# Side-chain requirements for an antibody against a bacterial lipocalin-like protein

A site that mixes aromatic rings, charged loops and β-strand backbone poses a chemical problem: a binder must cover the nonpolar surfaces without leaving the polar groups between them short of partners. Here the site belonged to a bacterial lipocalin-like domain-containing protein, and the binder was an antibody Fv.

Target sequence: MKLVILVCLLLYSCAKKENTIINPLHGSWLMKEIHYIYPDSTYSQPQAFTGRFLFTKNHYSIMYNPWTNERIPFQILSKPSDAEILASFKTIVFNSGSYLQSDSTITSTADIAKVPGFEGGKQFYRYKITGDQLDITMFDETYPDGKKPDWYGKLNVRFVLQREELLAEGN

Starting design: VH: QVQLVQSGAEVKKPGSSVKVSCKASGGRSKSVIISWVRQAPGQGLEWMGRISIDTGTANYAQKFQGRVTITADKSTSTAYMELSSLRSEDTAVYYCAREEFDPYYLVWMMAYWGQGTLVTVSS VL: DIQMTQSPSSVSASVGDRVTITCRASQGIASYLAWYQQTPGKAPKLLIYAASVLQSGVPSRFSGSGSGTDFTLTISSLQPEDFATYYCQQTFSSEWTFGPGTKVDIK

Modelled complex:
């Protein structure tokens, strides 16, 4: 009885080794680099702070620290001062929603955003996947009212991300 | 806290070169970007160029292209500005400044400044 | 490059006065403008970036406005420590440029 159970677990683990990646964009991606590309210069963070892009069949979530400085912890996590709250607001970009994908582009529409009033806004990306690397560049954005940010036409933001492996490994 | 400590004042002859250092310390950034700005006596501010200490990538104001070289030593977090073929009009205070990024507005600015280094070019 | 101008070149004012300084860019720069204060013998100090955002630690009597080509720095009630030279600076292009400065002198 005990030996049969052990053998079944080993066979189950081996039998579950299938390649089922249908869309290589789907999954979790850890941010490794962020590059701020202007017409005649580039500012690069080749060792970016923490960030994660998630893509499911129909939805995305983007969360990352775009800051050049490490985030400063609150002195007391549950009791931040007004100054600590104001300083921390800019240190995480977050939005989530639905997306449309072509061979080389992604258009996101935010349903949930850290910035109040961005819900319904759109972001436009060019992307390329090479193995376990996602290279994705934001080149355009529209606010829900159709207006564009000041950086439009002046700045592209390029991200280099690494595929995060599934937690089912080691079953 | 961010601190920028510059090398001391220098007196130079025309035709020579000068190399001013700027040591950055403090802050929590993985990336340090240093601008150089000069100010001749009684005159305004003039941006010369910048460097990323981490990547070694520099860019220069067109006026100084070919005469200025900005370099960095990542291990000491120090930027250097070297100006060659000095003339009397290069007499100025040379400042380094650390750039900061506001990711909400996606803008860079010179948030922290060194005390300046007086370079006097006299014949 | 993008040329920056300032007006007036100097102003004489008293403590408590409202002071307004203008800055103009040779082309549209959206809101990519910074303001600096420099007292004699000292390094410049950042006051405002993105045309209107106050740097941490800068008193609320300073304010900035404008977009495109025309920008304004306002000191709502001048204090003794505000007698200095004020520079605008565009941050729109990779080559940054300053305005020529506006000196605020005691009357």
């Amino acid at each position: 009885m005990k030996l049969v159970i052990l053998v079944c677990l080993l066979l189950y683990s081996c039998a579950k080794k299938e390649n089922t990646i249908i869309n290589p964009l789907h999954g979790s991606w850890l941010m490794k680099e962020i590059h701020y590309i202007y017409p005649d210069s580039t500012y690069s963070q080749p060792q970016a702070f923490t960030g994660r892009f998630l893509f499911t069949k129909n939805h995305y979530s983007i969360m990352y620290n775009p800051w050049t400085n490490e985030r400063i912890p609150f002195q007391i996590l549950s009791k931040p001062s007004d100054a600590e709250i104001l300083a921390s607001f800019k240190t995480i970009v977050f939005n989530s929603g639905s997306y449309l994908q072509s061979d080389s582009t992604i258009t996101s529409t935010a349903d949930i955003a850290k910035v109040p009033g961005f819900e319904g806004g759109k972001q436009f990306y060019r992307y390329k996947i090479t193995g376990d690397q996602l290279d994705i560049t934001m080149f355009d954005e529209t606010y829900p009212d159709g207006k564009k940010p000041d950086w439009y036409g002046k700045l592209n933001v390029r991200f280099v991300l690494q595929r995060e492996e599934l937690l089912a490994e080691g079953n | 806290q961010v601190q920028l400590v510059q090398s001391g004042a220098e007196v130079k002859k025309p035709g020579s070169s000068v190399k001013v250092s700027c040591k950055a310390s403090g802050g929590r950034s993985k990336s340090v970007i240093i601008s150089w700005v000069r100010q001749a006596p009684g005159q305004g501010l003039e941006w010369m160029g910048r460097i990323s200490i981490d990547t070694g990538t520099a860019n220069y104001a067109q006026k100084f292209q070919g005469r200025v070289t900005i370099t960095a030593d990542k291990s000491t977090s120090t930027a250097y500005m070297e100006l060659s073929s000095l003339r009397s009009e290069d007499t100025a205070v040379y400042y380094c400044a650390r750039e900061e990024f506001d990711p909400y507005y996606l803008v860079w600015m010179m948030a922290y400044w060194g005390q300046g280094t007086l370079v006097t070019v006299s014949s | 490059d993008i040329q920056m101008t300032q007006s007036p070149s100097s102003v004489s004012a008293s403590v408590g006065d409202r002071v307004t300084i203008t800055c103009r860019a040779s082309q549209g720069i959206a809101s990519y403008l910074a303001w600096y204060q420099q007292t004699p013998g000292k390094a410049p100090k950042l006051l405002i970036y993105a045309a209107s955002v106050l740097q941490s630690g800068v008193p609320s009597r300073f304010s900035g406005s404008g977009s495109g080509t025309d920008f304004t720095l306002t000191i709502s009630s001048l204090q003794p420590e505000d007698f200095a030279t004020y520079y605008c600076q565009q941050t729109f292009s990779s080559e940054w440029t300053f305005g020529p400065g506006t000196k605020v002198d005691i009357k």

All structures and outcomes below were predicted by computation, and none was checked by experiment. Each trial was compared with the parent, the best design up to that point. Binder residues are labelled heavy or light, and numbering is sequential along each chain.

## 1. Heavy 50 and 101, light 30 and 94

When heavy Arg50→Ile and Phe101→Asn and light Ala30→Tyr and Ser94→Gln were applied, predicted binding went down. In the parent, heavy Arg50 hydrogen-bonded to target Tyr43, and heavy Phe101 lay against target Tyr36 and Thr68. Light Ala30 and Ser94 met target Asp150 and Asp40, respectively. Exchanging an aromatic ring for a small amide may have cost packing, but the variant could not be placed reliably, leaving the cause open.

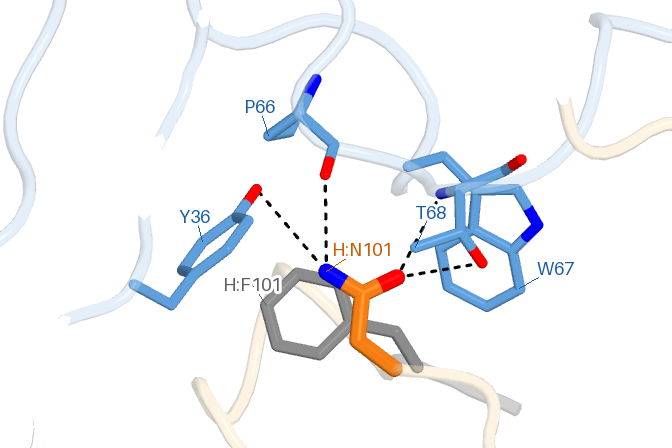
Heavy Phe101→Asn, with the old side chain in gray, the new in orange, and target Tyr36, Pro66, Trp67 and Thr68 in blue. Throughout, dashed lines are the polar contacts of just the one model drawn; the text goes by what most predictions agree on, which may be fewer bonds.

## 2. Heavy 30

The binder was altered by heavy Lys30→Gly, and its modelled grip tightened greatly. This CDR-H1 lysine had rested on target Phe49 and made a backbone hydrogen bond to target Thr68. Glycine only grazed target Ser44 to Pro46, but the binder shifted, and heavy Ser31 gained a hydrogen bond to the target Ser44 backbone while heavy Ser29 and Arg50 lost hydrogen bonds. Removing the long, charged side chain probably let the loop settle against the strand. This variant became the parent.

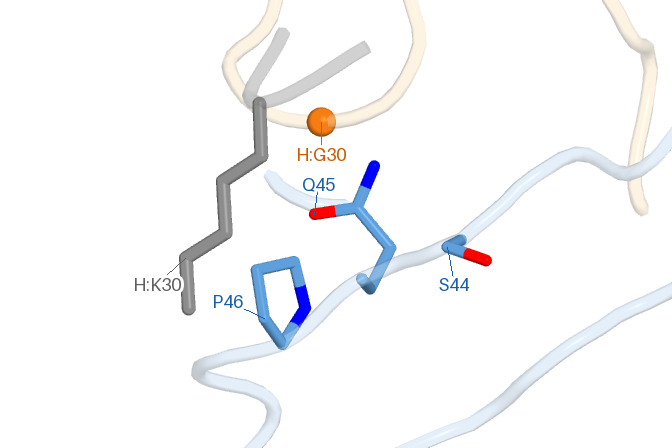
Heavy Lys30→Gly near target Ser44, Gln45 and Pro46, with the old binder superposed on the new pose.

## 3. Heavy 31, 101, 103 and 106

Bearing heavy Ser31→Leu, Phe101→Gln, Pro103→Thr and Leu106→Val, the Fv was predicted to bind far less strongly. Heavy Ser31 had bonded to the target backbone, while the other three, all in CDR-H3, had gathered around target Tyr36. Losing both a hydroxyl and nonpolar surface plausibly undermined the two loops, although no dependable structure emerged to show this.

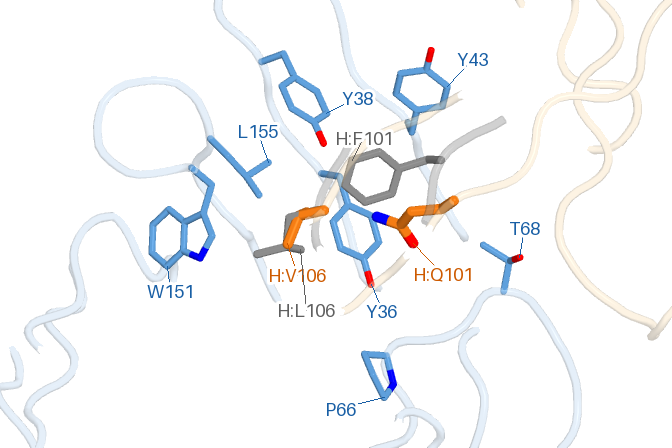
Heavy Leu106→Val and Phe101→Gln among target Tyr36, Tyr38, Tyr43, Trp151 and Leu155.

## 4. Heavy 28, 50 and 106, light 92

Following heavy Arg28→Ser, Arg50→Tyr and Leu106→Phe and light Phe92→Leu, computed affinity fell far below the parent's. The binder sat differently: heavy 106 left target Tyr36, Trp151 and Leu155 for Ser78, and heavy Tyr50 met target Lys79. Heavy 28 and light 92, previously against target Trp67 and Lys154 respectively, kept no stable contact. No single mutation could be blamed.

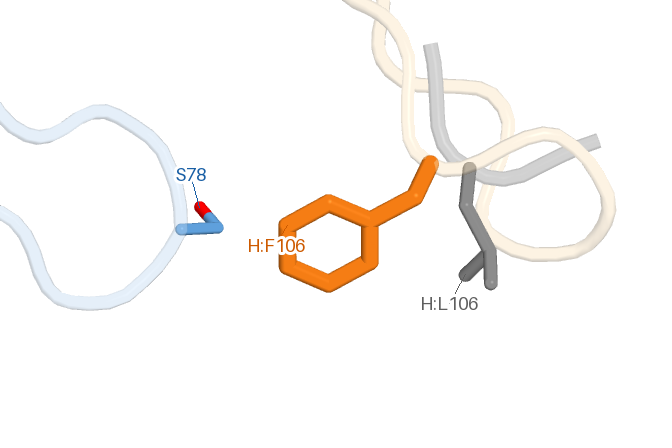
Heavy Leu106→Phe near target Ser78, with the old binder superposed on the new pose.

## 5. Heavy 31, 32, 106 and 110

When heavy Ser31→Thr, Val32→Glu, Leu106→Phe and Met110→Leu were introduced, expected binding dropped steeply. Heavy Phe106 reached target Met138 and Val157 but lost Tyr36 and the hydrogen bond to Tyr38. In the shifted complex, heavy Thr31 lacked serine's bonds to the strand. Heavy 32 and 110 had no persistent target contact before or after. The larger ring may have displaced the binder, though its effect was not isolated.

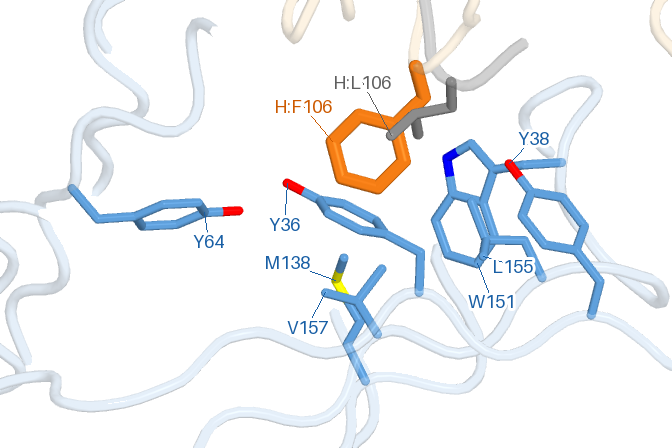
Heavy Leu106→Phe among target Tyr36, Tyr38, Met138, Trp151, Leu155 and Val157.

## 6. Heavy 28 and 30, light 92 and 94

The parent received heavy Arg28→Asn and Gly30→Ile and light Phe92→Tyr and Ser94→Lys, which tightened its predicted hold. Heavy Ile30 covered target Gln45, Pro46 and Gln47, offering surface that glycine lacked, and light Lys94 replaced a hydrogen bond to target Asp40 with a salt bridge. Either could have helped. Heavy Asn28 bonded through its backbone to target Thr68, while light Tyr92 preserved the contacts with target Lys154. All four mutations were carried forward.

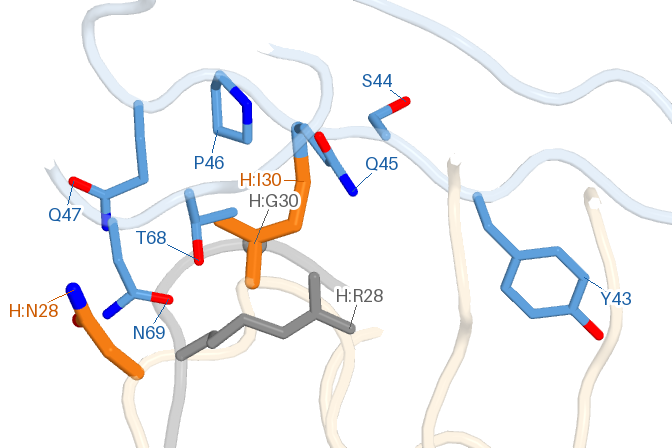
Heavy Gly30→Ile and Arg28→Asn beside target Gln45, Pro46, Gln47 and Thr68.

## 7. Heavy 104

Carrying heavy Tyr104→Leu, the Fv bound far more weakly in the model. Tyrosine had lain against target Lys90; leucine touched both Lys90 and Phe89, so local contacts did not explain the loss. However, heavy Asp102 and Tyr105 lost their packing against target Trp67 and Lys90, respectively, suggesting that the ring helped to organize CDR-H3.

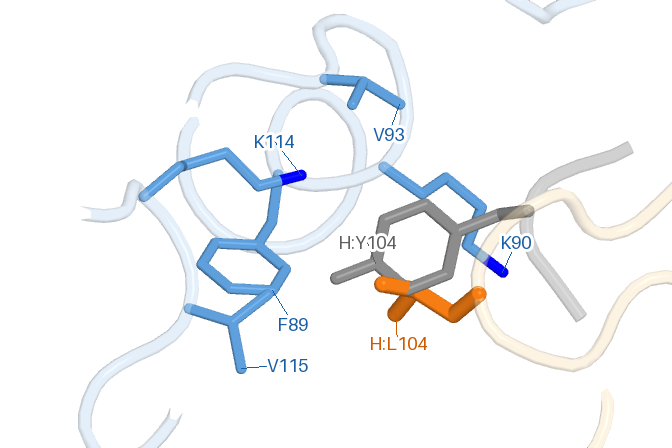
Heavy Tyr104→Leu near target Phe89, Lys90, Lys114 and Val115.

## 8. Heavy 28 and 108, light 94

Predicted affinity after heavy Asn28→Ser and Trp108→Pro and light Lys94→His increased relative to the parent. Heavy Pro108 traded tryptophan's hydrogen bond to target Tyr38 for packing against that residue and kept contact with Tyr43. Heavy Ser28 rested on target Thr68, and light His94 stayed against target Asp40 without the salt bridge. Heavy Ser31 also gained hydrogen bonds to target Ser44. A compact, rigid proline may have allowed a closer fit, but the mutations were assessed together, and together they entered the parent.

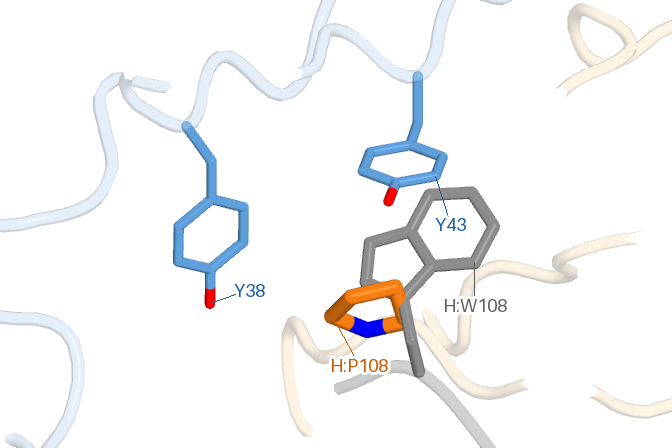
Heavy Trp108→Pro beside target Tyr38 and Tyr43.

## 9. Heavy 106

When heavy Leu106→Met was applied, computed binding declined. Methionine retained leucine's contacts and added target Val157, yet light Ser31 lost its hydrogen bond to target Asp150, and light Tyr32 disengaged from target Tyr38. The longer, more flexible side chain may have reached further at the light chain's expense.

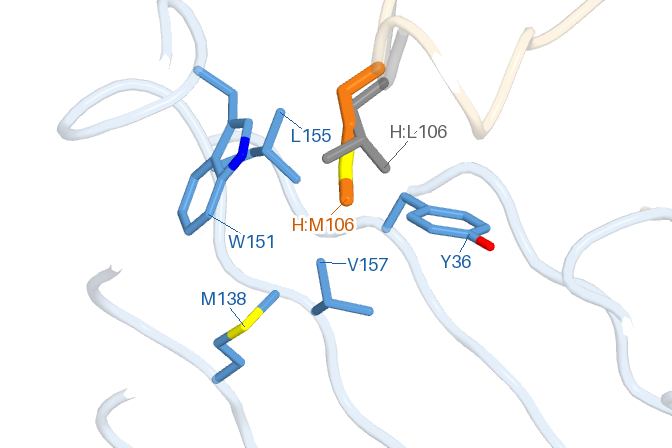
Heavy Leu106→Met among target Tyr36, Met138, Trp151, Leu155 and Val157.

## 10. Heavy 31

The binder was changed by heavy Ser31→Thr, and its predicted grip stayed about the same. Threonine kept the hydrogen bonds to target Ser44, though not the one to Thr42. A small hydroxyl-bearing residue apparently sufficed here, and the parent retained serine.

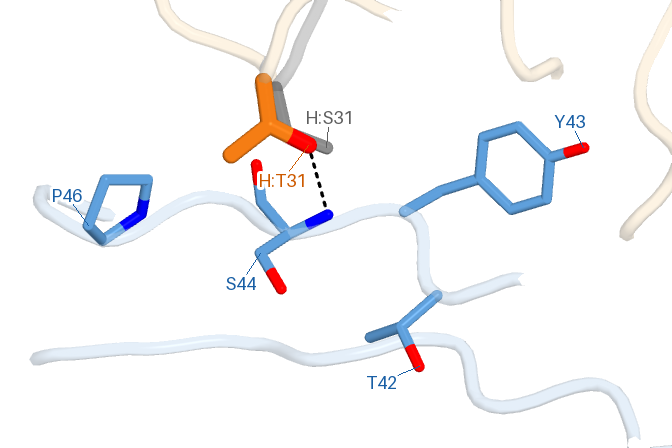
Heavy Ser31→Thr beside target Thr42, Tyr43, Ser44 and Pro46.

## 11. Heavy 50, 59 and 104

With heavy Arg50→Ile, Asn59→Arg and Tyr104→His, the Fv was expected to bind less strongly. In CDR-H2, heavy 50 lost its marginal contacts, whereas heavy Arg59 gained hydrogen bonds to target Asp40 and Ser41. Heavy His104 still met target Phe89 and Lys90. The contacts offered no clear explanation, although a cost of replacing tyrosine would agree with trial 7.

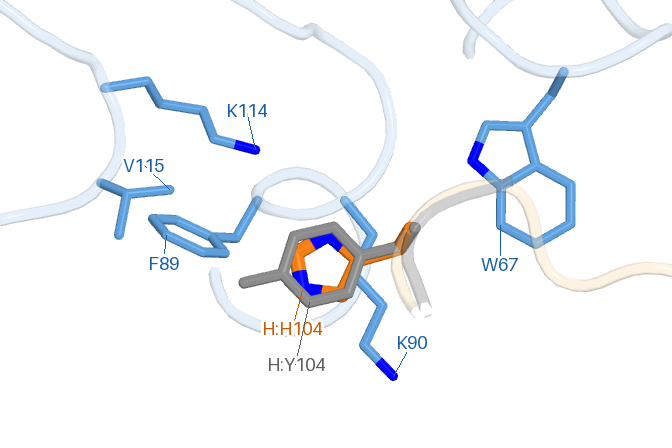
Heavy Tyr104→His near target Trp67, Phe89 and Lys90.

## 12. Heavy 28

Modelled affinity following heavy Ser28→Asn remained near the parent's. Asparagine only brushed target Thr68 and Asn69, where serine had packed against Thr68. This tolerance suggested that the gain in trial 8 came from its other mutations. Serine was kept.

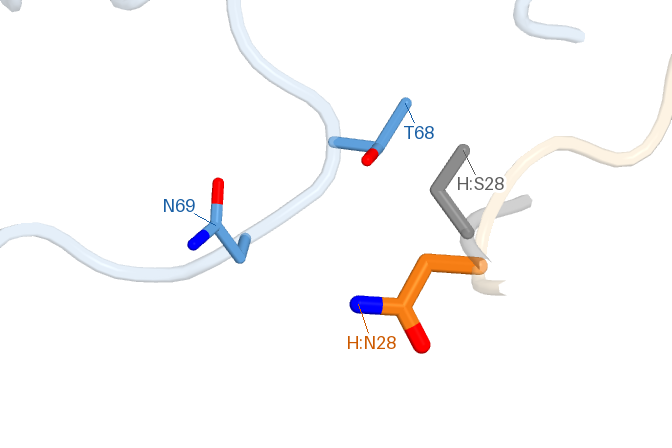
Heavy Ser28→Asn beside target Thr68 and Asn69.

## 13. Heavy 102 and 103, light 92

Once heavy Asp102→Glu and Pro103→Phe and light Tyr92→Trp were introduced, predicted binding fell sharply. Heavy 102 exchanged packing against target Trp67 for a salt bridge to Lys90, while heavy Tyr105 lost its hydrogen bond to that lysine. Heavy Phe103 and light Trp92 kept their predecessors' partners. These modest changes hardly explained the drop; losing proline's restraint on the loop was one possibility.

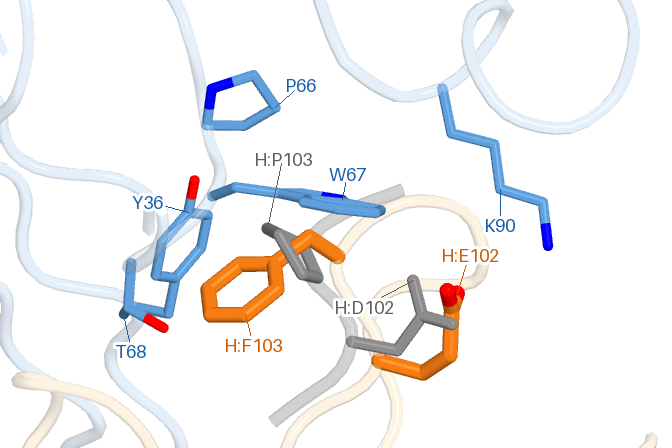
Heavy Pro103→Phe and Asp102→Glu among target Tyr36, Pro66, Trp67 and Lys90.

## 14. Heavy 31, 33 and 101, light 30

The parent was altered by heavy Ser31→Pro, Ile33→Leu and Phe101→Leu and light Ala30→Pro, which loosened its computed hold. Heavy Pro31, having neither a hydroxyl nor a backbone NH, lost the hydrogen bonds to target Thr42 and Ser44. The other mutated positions kept their partners, making this a plausible cause, even though heavy Ile30 acquired a backbone bond to target Ser44.

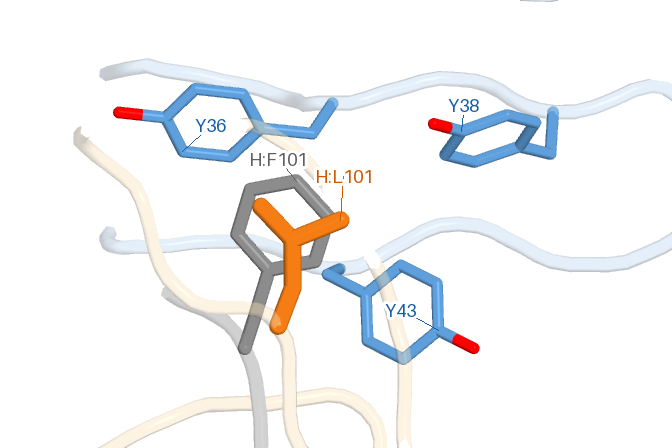
Heavy Phe101→Leu among target Tyr36, Tyr38 and Tyr43.

## The resulting design and the preferences of the site

The best design came from trial 8 and was predicted to bind far better than the start. It differed by heavy Arg28→Ser, Lys30→Ile and Trp108→Pro and light Phe92→Tyr and Ser94→His.

Final design: VH: QVQLVQSGAEVKKPGSSVKVSCKASGGSSISVIISWVRQAPGQGLEWMGRISIDTGTANYAQKFQGRVTITADKSTSTAYMELSSLRSEDTAVYYCAREEFDPYYLVPMMAYWGQGTLVTVSS VL: DIQMTQSPSSVSASVGDRVTITCRASQGIASYLAWYQQTPGKAPKLLIYAASVLQSGVPSRFSGSGSGTDFTLTISSLQPEDFATYYCQQTYSHEWTFGPGTKVDIK

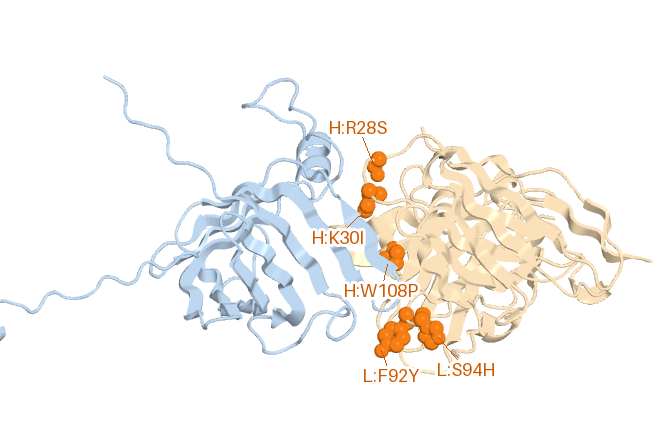
The whole final complex, with the target pale blue, the binder pale orange and side chains differing from the start as orange spheres.

The predictions favored a CDR-H3 fitted to the target's aromatic residues: heavy Phe101 and Pro108 against target Tyr38 and Tyr43, heavy Pro103 against target Tyr36 and Trp67, heavy Tyr104 beside target Phe89 and Lys90, and heavy Leu106 against target Trp151 and Leu155. Of these, only the tyrosine and leucine were supported by single mutations. In CDR-H1, they favored an uncharged residue at heavy 30 and serine or threonine at heavy 31 to pair with the target strand. Heavy 28 accepted serine or asparagine, while light Tyr32, Tyr92 and His94 covered the target's charged loops.

The changes to avoid were lysine at heavy 30, leucine at heavy 104 and methionine at heavy 106. Combined mutations also argued, less directly, against proline at heavy 31, polar residues at heavy 101, replacing heavy Pro103 and phenylalanine at heavy 106. Overall, the predictions appeared to reward the joint fit of the loops more than any added contact or salt bridge.